Engineer: The target is a pyridoxamine 5'-phosphate oxidase-related FMN-binding protein from Chloroflexota.

Target sequence: MRYEDQRALRTLIDHNHTAALGTVTADGAPFVSYVLYAVERRAGYDPTFLLLLSRLSAHTGHLLADPRLSLLITAVPTSVADPQALARVTIQGEAVPIAREAPEYPAAKACYLHQLPGQEHLFALPDFTLFRVQLYEARYIGGFGRAFTLDTAKLAAVLTMNIAGPA

Starting minibinder: MSEEEKIEKAIKIFKLLIEKAKKSENGEEKLESIKELLKIFKKSGNPEKMLKILESYYLIVSN

Predicted starting complex, target first:
Amino acid sequence: MRYEDQRALRTLIDHNHTAALGTVTADGAPFVSYVLYAVERRAGYDPTFLLLLSRLSAHTGHLLADPRLSLLITAVPTSVADPQALARVTIQGEAVPIAREAPEYPAAKACYLHQLPGQEHLFALPDFTLFRVQLYEARYIGGFGRAFTLDTAKLAAVLTMNIAGPA
Amino acid sequence: MSEEEKIEKAIKIFKLLIEKAKKSENGEEKLESIKELLKIFKKSGNPEKMLKILESYYLIVSN
Repeated sequence: MRYEDQRALRTLIDHNHTAALGTVTADGAPFVSYVLYAVERRAGYDPTFLLLLSRLSAHTGHLLADPRLSLLITAVPTSVADPQALARVTIQGEAVPIAREAPEYPAAKACYLHQLPGQEHLFALPDFTLFRVQLYEARYIGGFGRAFTLDTAKLAAVLTMNIAGPA
Repeated sequence: MSEEEKIEKAIKIFKLLIEKAKKSENGEEKLESIKELLKIFKKSGNPEKMLKILESYYLIVSN
């Protein structure tokens, strides 16, 4: 995986904030829905995602019963002539709720709202749970002949690499 | 849209949320969240902001 691939994957994740969320229903069936996410980078920890989800939504009930999830993040679908060449990443992970009383909650909330400031009012509502997503494996397609599988360590390296380069 | 029209639309959304809650297995939890949202709406002096919040909430809980 070349530096240009790593930068492209990082940009796809950092500049999107929307994903298709895959969850497992009570009957073991796949369920797909639409979510917002933020990227959480804490010193001394691997990067994680943050999801702010209502306990009244179906996918939240699924995650509370079975924490396994997937996220599909794509480039804008109209950005390519060939639909098969659309840049995209599938990420496997597990969701863990962050209790409102936990010492880490204020920092996680601040991280989420820094990236998604339009969502502040939802934190005042009692039905919302902030989830931290542990990231295990990613499959990235950056274009033709550019398909990669990343484990936790490789994904963490992409999400923490220095990308402050010439514009 | 006038402020009056925004308030009317907000009331319609509250009615839709209440009907969803009554039909849901978790109806009591949903009603509690709707009650909190109504309190926030009543304390706010900004119908446009509150309508946007209500619309977003309705979409989120419909997942």

All structures and binding effects here are computed, not measured.

What does the binder swap Tyr57Lys do?

Analyst: The starting design has no reliable placement on the target, so the partners of Tyr57, in helix 3, are unknown. The swap is predicted to impair binding. The variant's placement is also uncertain, so contacts cannot explain why.

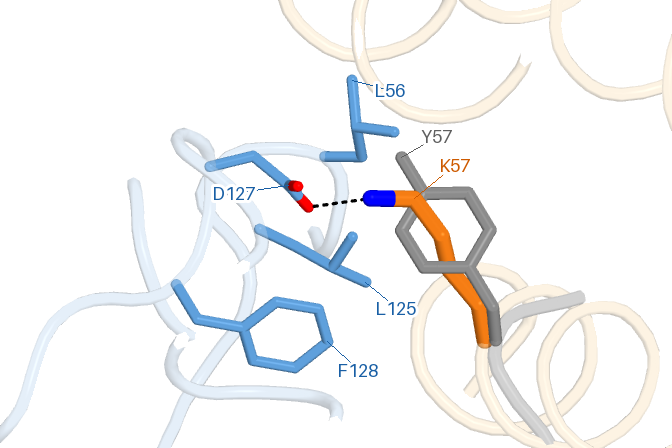
Tyr57Lys near target Leu56, Leu125, Asp127 and Phe128, with the old side chain gray, the new one orange and target residues blue. Each close-up shows one of several predicted models, with close polar atoms joined by dashes; the text follows the consensus of the predictions, so the two can differ.

Engineer: What about Leu37Met, in the binder's helix 2?

Analyst: Leu37 has no assignable partners either. Predicted binding stays about the same. Met37 rests against target Leu125, but the starting design remains the current lead.

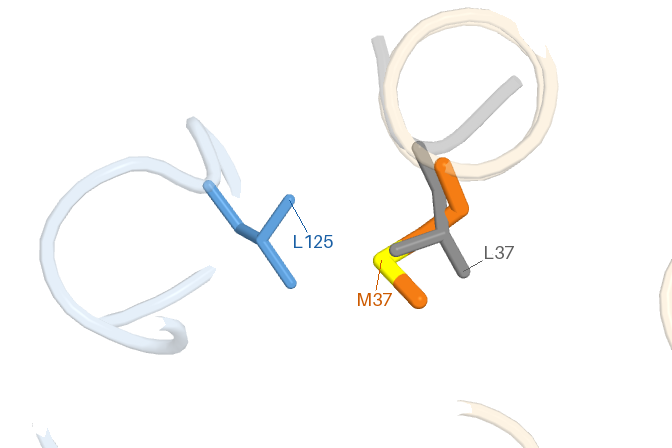
Leu37Met beside target Leu125.

Engineer: And an aromatic ring there, Leu37Phe?

Analyst: Replacing the same unplaced leucine again makes little difference to predicted binding. The variant has no dependable binding position and is dropped.

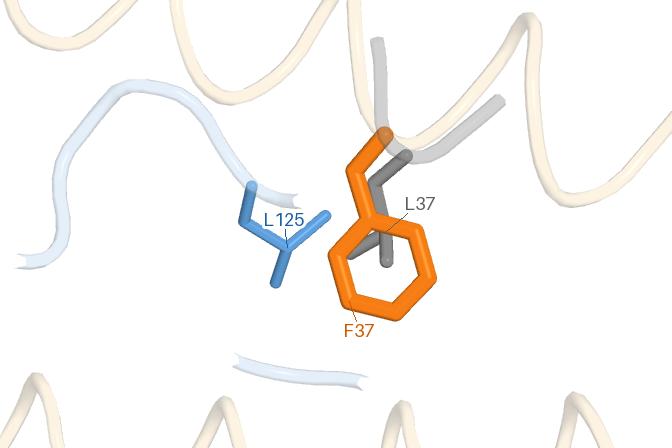
Leu37Phe beside target Leu125.

Engineer: How does Ser33Asn + Ile53Thr + Tyr57Leu fare?

Analyst: Binder Ser33 is in helix 2 and the others in helix 3, all without known contacts. The set leaves predicted binding essentially unchanged. How it docks remains unclear, and none of it is kept.

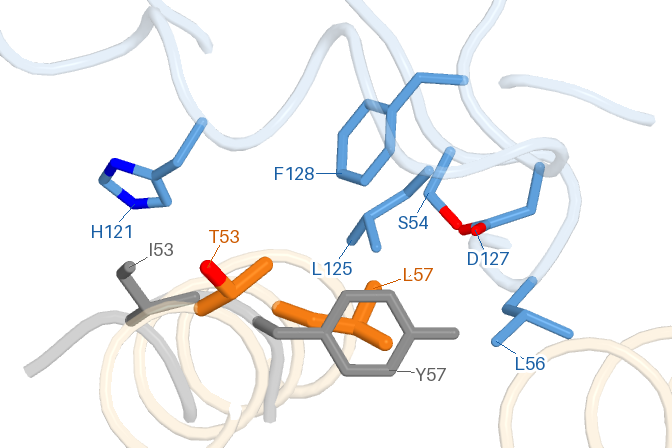
Tyr57Leu and Ile53Thr near target Leu56, His121, Leu125 and Phe128.

Engineer: What about Asn63Ala, at the binder's tail?

Analyst: This loop residue's partners are unknown too. No real change in binding is predicted, and the placement stays unresolved, so Asn63 remains.

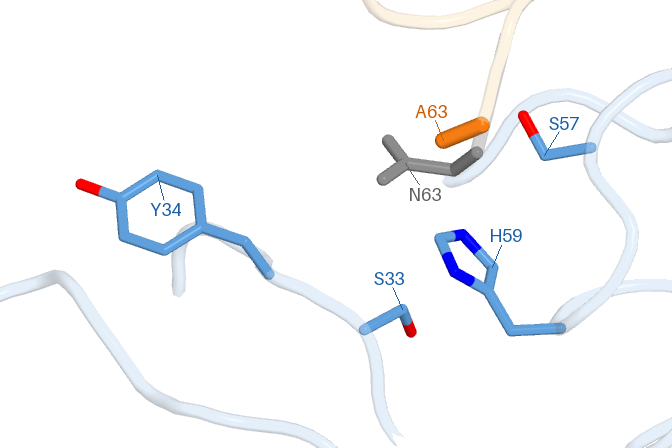
Asn63Ala near target Ser33, Tyr34, Ser57 and His59.

Engineer: And Val61Ile, in helix 3?

Analyst: Val61 has no contacts that can be trusted. The swap is predicted to improve binding and becomes the current lead. Ile61 packs against Leu56 in a target loop. Isoleucine is one carbon larger than valine, which plausibly gives a closer fit to that nonpolar side chain.

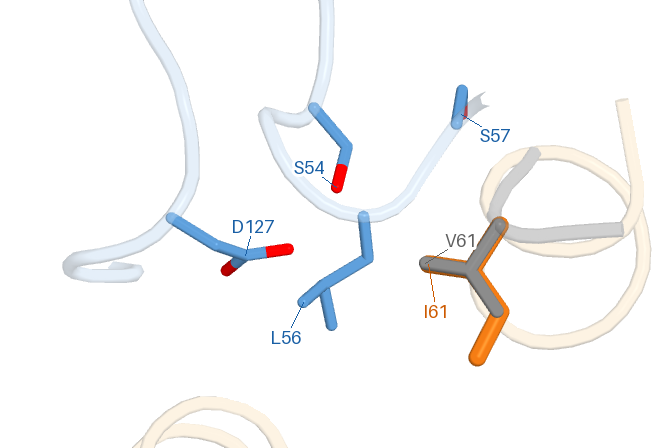
Val61Ile near target Ser54, Leu56, Ser57 and Asp127.

Engineer: With Ile61 in place, what does Ser56Asn do?

Analyst: Binder Ser56, in helix 3, makes no consistent contact with the target. Predicted binding holds level. Asn56 only grazes target Gln119, His121 and Leu122, probably too lightly to matter, and is not kept.

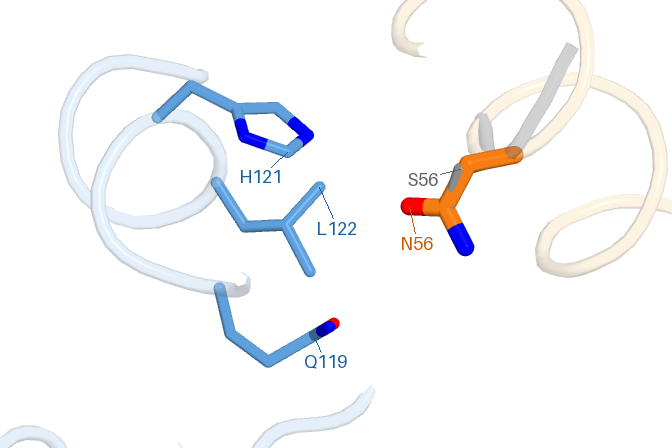
Ser56Asn near target Gln119, His121 and Leu122.

Engineer: What happens with Lys30Leu + Glu36Ile + Ile53Asp?

Analyst: In helix 2, Lys30 lies against target Leu56 and Glu36 against target Leu125. In helix 3, Ile53 meets target His121. Together the swaps are predicted to improve binding greatly, and all join the current lead.

Leu30 and Asp53 keep their predecessors' partners, while Ile36 spreads across target Ala124, Leu125 and Pro126. Binder Glu32 also gains target Pro126, and binder Ser33 gains target Leu125. Replacing charged side chains with hydrocarbon likely suits these nonpolar patches, and aspartate may suit the polar histidine, but no single swap can take the credit.

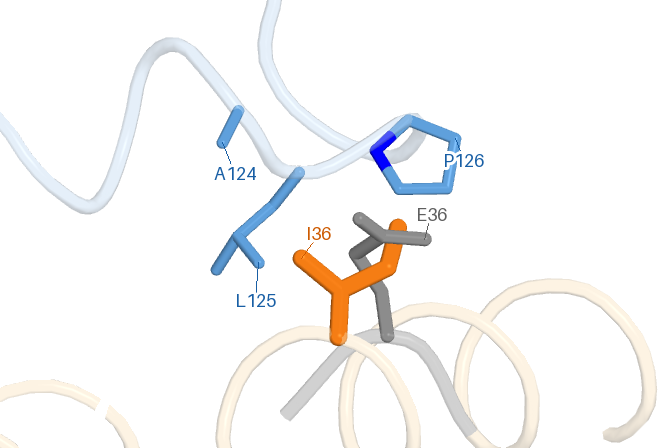
Glu36Ile beside target Ala124, Leu125 and Pro126.

Engineer: How about Glu29Arg + Leu37Trp + Asn63Thr?

Analyst: Glu29, in helix 2, forms a salt bridge with target Arg55 and touches target Pro126 and Asp127. Leu37 sits on target Leu125. Asn63 touches target His59 and shares a backbone hydrogen bond with target Ala58. This round is predicted to impair binding and is discarded.

Arg29 puts a positive charge beside target Arg55, Trp37 extends to target His121, and Thr63 keeps the tail's contacts. Binder Glu32 loses target Pro126. Charge repulsion or tryptophan's bulk may outweigh new hydrogen bonds from binder Arg29 and Asn26 to the target's backbone.

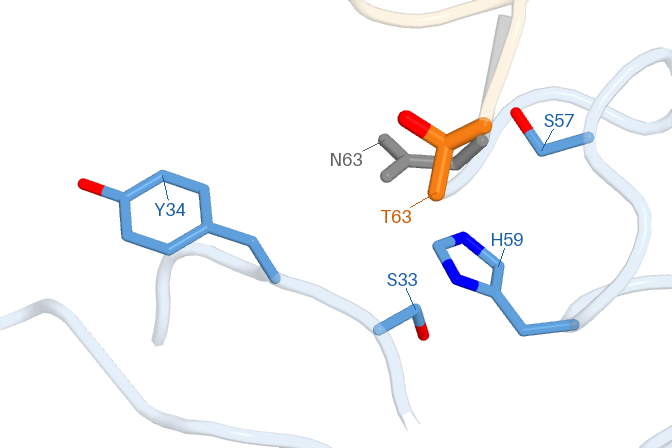
Asn63Thr near target Ser33, Tyr34, Ser57 and His59.

Engineer: And Asn26Tyr + Leu37Lys + Ile61Ala?

Analyst: Asn26, in a binder loop, and Ile61 both touch target Leu56, while Leu37 touches target Leu125. The combination is predicted to impair binding severely, so the current lead stands.

Tyr26 shifts to target Arg55, and Lys37 and Ala61 retain the old partners. Binder Leu30 gains target Asp127, but binder Asp53 loses target His121. A charge against one leucine and a much smaller side chain against the other could both be costly, though their effects cannot be separated here.

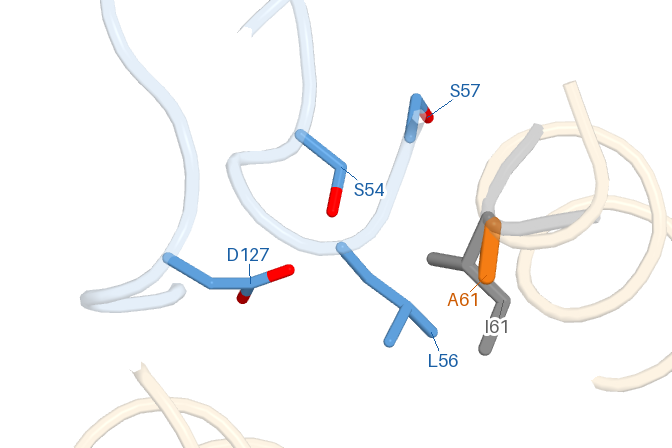
Ile61Ala near target Ser54, Leu56, Ser57 and Asp127.

Engineer: What does Ile36Tyr do?

Analyst: Ile36 covers target Ala124, Leu125 and Pro126. Tyrosine is predicted to impair binding, so isoleucine stays. Tyr36 holds only Pro126 of that patch, and binder Glu32 loses its contact with the same proline. The long, flat ring seems to fit this loop less well than a compact, branched side chain.

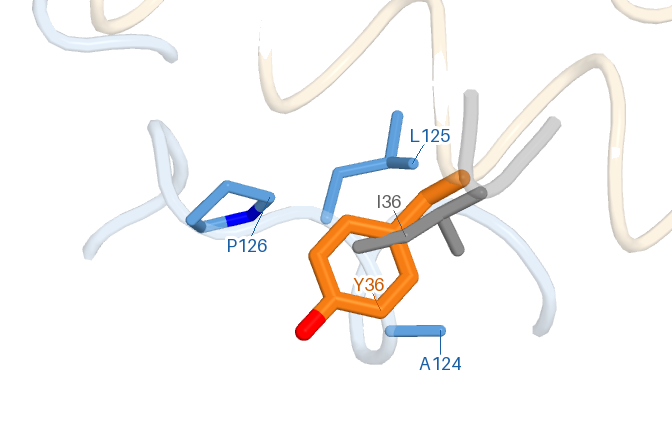
Ile36Tyr beside target Ala124, Leu125 and Pro126.

Engineer: And Glu29Phe?

Analyst: Glu29 has its salt bridge to target Arg55 and lies against target Pro126 and Asp127. Predicted binding hardly moves, and the swap is left out. Phe29 touches the same residues without the salt bridge, while binder Asn26 loses target Leu56. Ring packing may compensate, or the salt bridge may contribute little.

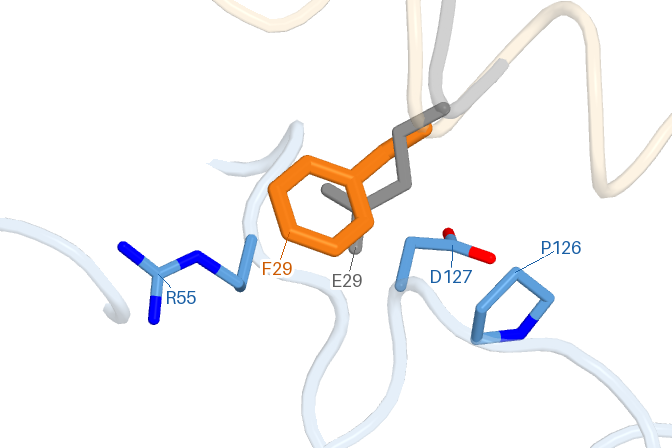
Glu29Phe beside target Arg55, Pro126 and Asp127.

Engineer: What about Asn26Tyr alone?

Analyst: Asn26 rests on target Leu56. By itself, the swap is predicted to improve binding, and it enters the current lead. Tyr26 packs against target Arg55 and Leu56 and hydrogen-bonds to the arginine, although binder Glu29 loses its salt bridge and its contact with target Asp127. A ring with a hydroxyl probably suits this partly polar, partly nonpolar spot. The earlier loss with Tyr26 therefore likely came from its companion swaps or from the combination.

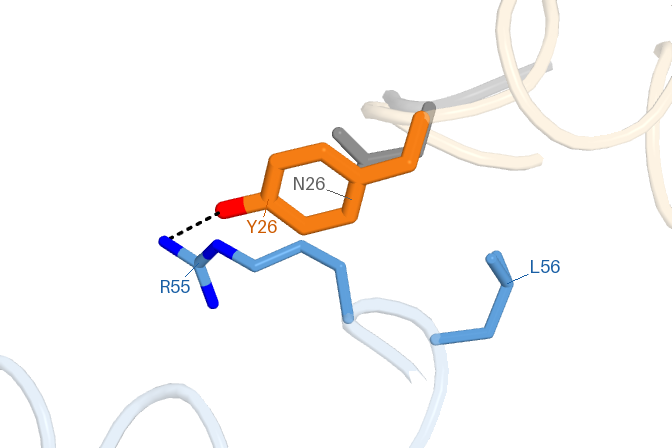
Asn26Tyr beside target Arg55 and Leu56.

Engineer: How does Lys35Asn + Pro47Ala + Ser56Asn fare?

Analyst: Lys35 is in helix 2 and the others in helix 3, none in steady contact with the target. The predicted effect on binding is negligible, and the set is dropped. Asn56 hydrogen-bonds to target Gln119 and His121, binder Asp53 bonds to that histidine too, and binder Ile60 reaches target Leu122. However, the tail's backbone bond to target Ala58 disappears. That may offset the gains, or the new bonds may merely replace bonds to water.

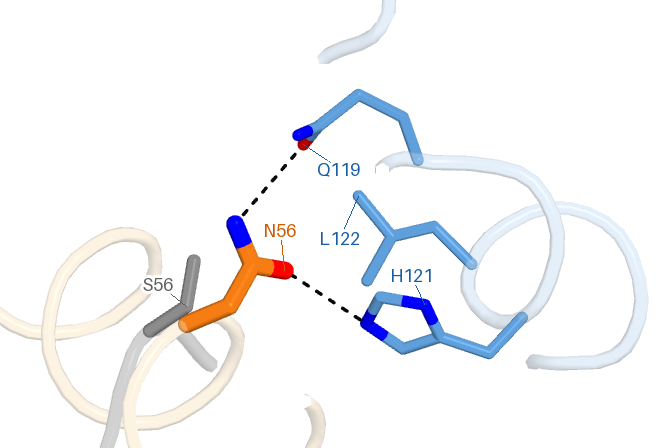
Ser56Asn near target Gln119, His121 and Leu122.

Engineer: And Ser24Ala, in a binder loop?

Analyst: Ser24 just brushes target Leu56. Binding is predicted to be much the same. Alanine's touch is equally faint, suggesting that the hydroxyl matters little, and Ser24 stays.

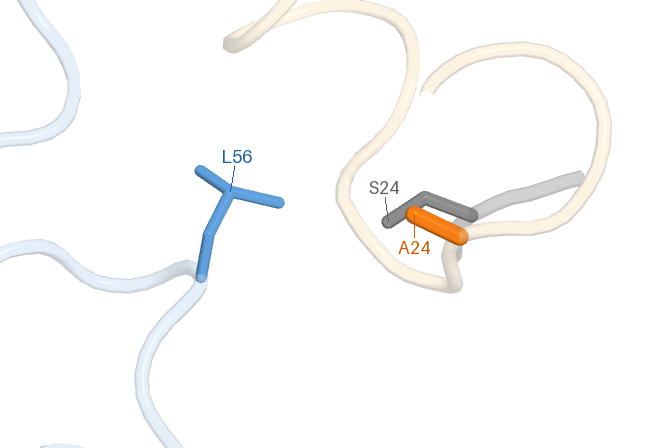
Ser24Ala near target Leu56.

Engineer: What comes of Asp53Tyr + Glu55Gln + Ile61Val, all in helix 3?

Analyst: Asp53 meets target His121, Ile61 meets target Leu56, and Glu55 has no lasting partner on the target. These swaps are predicted to impair binding and are not kept. The partners stay the same, so contacts alone do not explain it. Valine is a reasonable suspect because it reverses an earlier gain, but the other swaps may contribute.

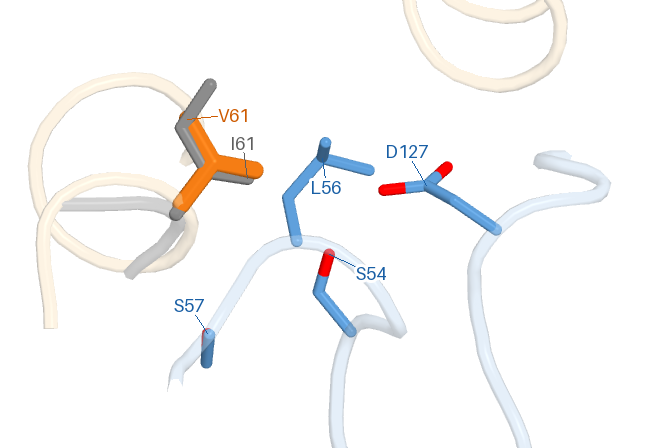
Ile61Val near target Ser54, Leu56, Ser57 and Asp127.

Engineer: What about Leu16Ala, in helix 1?

Analyst: Leu16 makes no stable contact with the target. The prediction is for roughly equal binding. Ala16 makes none either, consistent with a position outside the interface, and the current lead is unchanged.

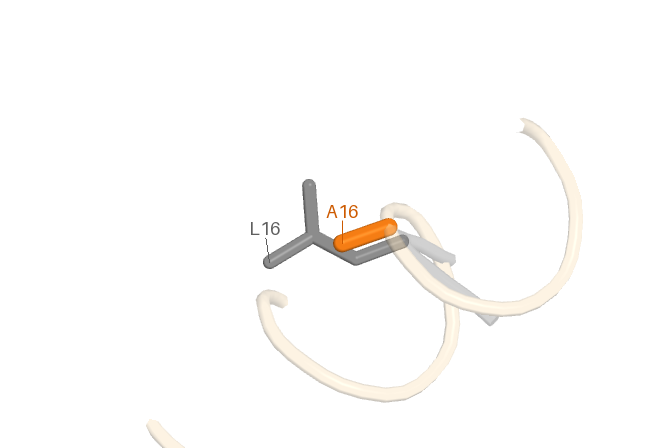
Leu16Ala, with no target residue near enough to draw.

Engineer: And Leu30Val + Ile60Lys + Asn63Glu?

Analyst: Leu30 now only skims target Leu56. Ile60, in helix 3, lies against target Phe128, and its backbone hydrogen-bonds to target Ser57. Asn63 holds target Ala58 and His59. This round is predicted to impair binding sharply and is discarded.

Val30 packs against target Leu56, and Glu63 preserves the tail's contacts. Lys60 keeps isoleucine's partners, touches target Leu122, and hydrogen-bonds to target Gln119 and the backbone of target Leu52. Binder Tyr57 gains target Leu122, and binder Ile61 gains target Ser54. These added contacts do not account for the loss. Partly burying lysine's charge among nonpolar residues might, but that swap is not isolated.

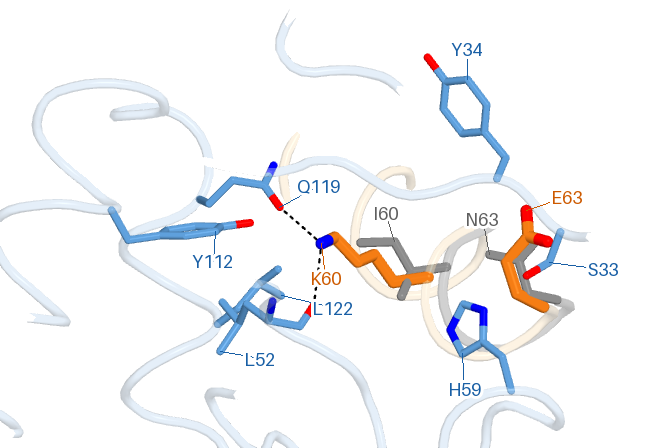
Ile60Lys and Asn63Glu among target residues including Leu52, His59, Gln119 and Leu122.

Engineer: Which design is best overall?

Analyst: The one carrying Asn26Tyr + Lys30Leu + Glu36Ile + Ile53Asp + Val61Ile. These swaps are predicted to improve binding greatly over the start, and the modelled interface is confident.

Final sequence: MSEEEKIEKAIKIFKLLIEKAKKSEYGEELLESIKILLKIFKKSGNPEKMLKDLESYYLIISN

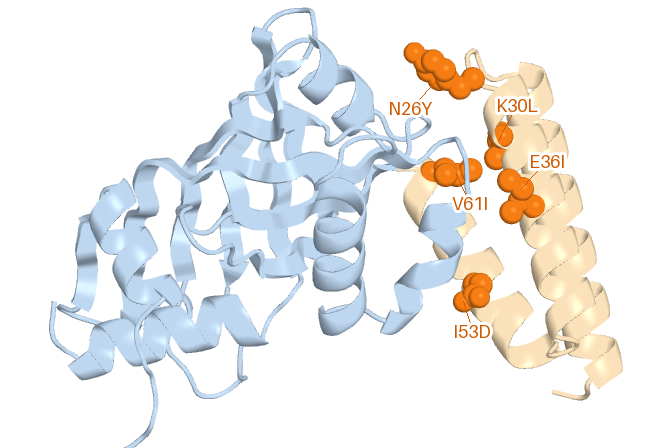
The final complex, with the target pale blue, the binder pale orange and side chains that differ from the start as orange spheres.

Engineer: So what does this target want from a binder?

Analyst: The predictions favor well-fitted nonpolar packing on two target loops. At target Arg55 and Leu56, they favor isoleucine at binder position 61 and a hydrogen-bonding tyrosine at 26, each supported by a single swap. At target Ala124 to Pro126, they favor a compact, branched side chain at 36, with binder Glu32, Ser33 and Leu37 alongside.

The model also has binder Ser33 and Tyr57 hydrogen-bonding to target Asp127, and binder Tyr57 and Ile60 against target Phe128. Binder Asp53 meets target His121, and the tail's backbone bonds to target Ala58.

The predictions argue against tyrosine at binder position 36 and lysine at 57. Less certainly, since the evidence comes from combined swaps, they disfavor positive charge at 29, 37 or 60 and alanine at 61. Extra hydrogen bonds alone do not reliably improve predicted binding.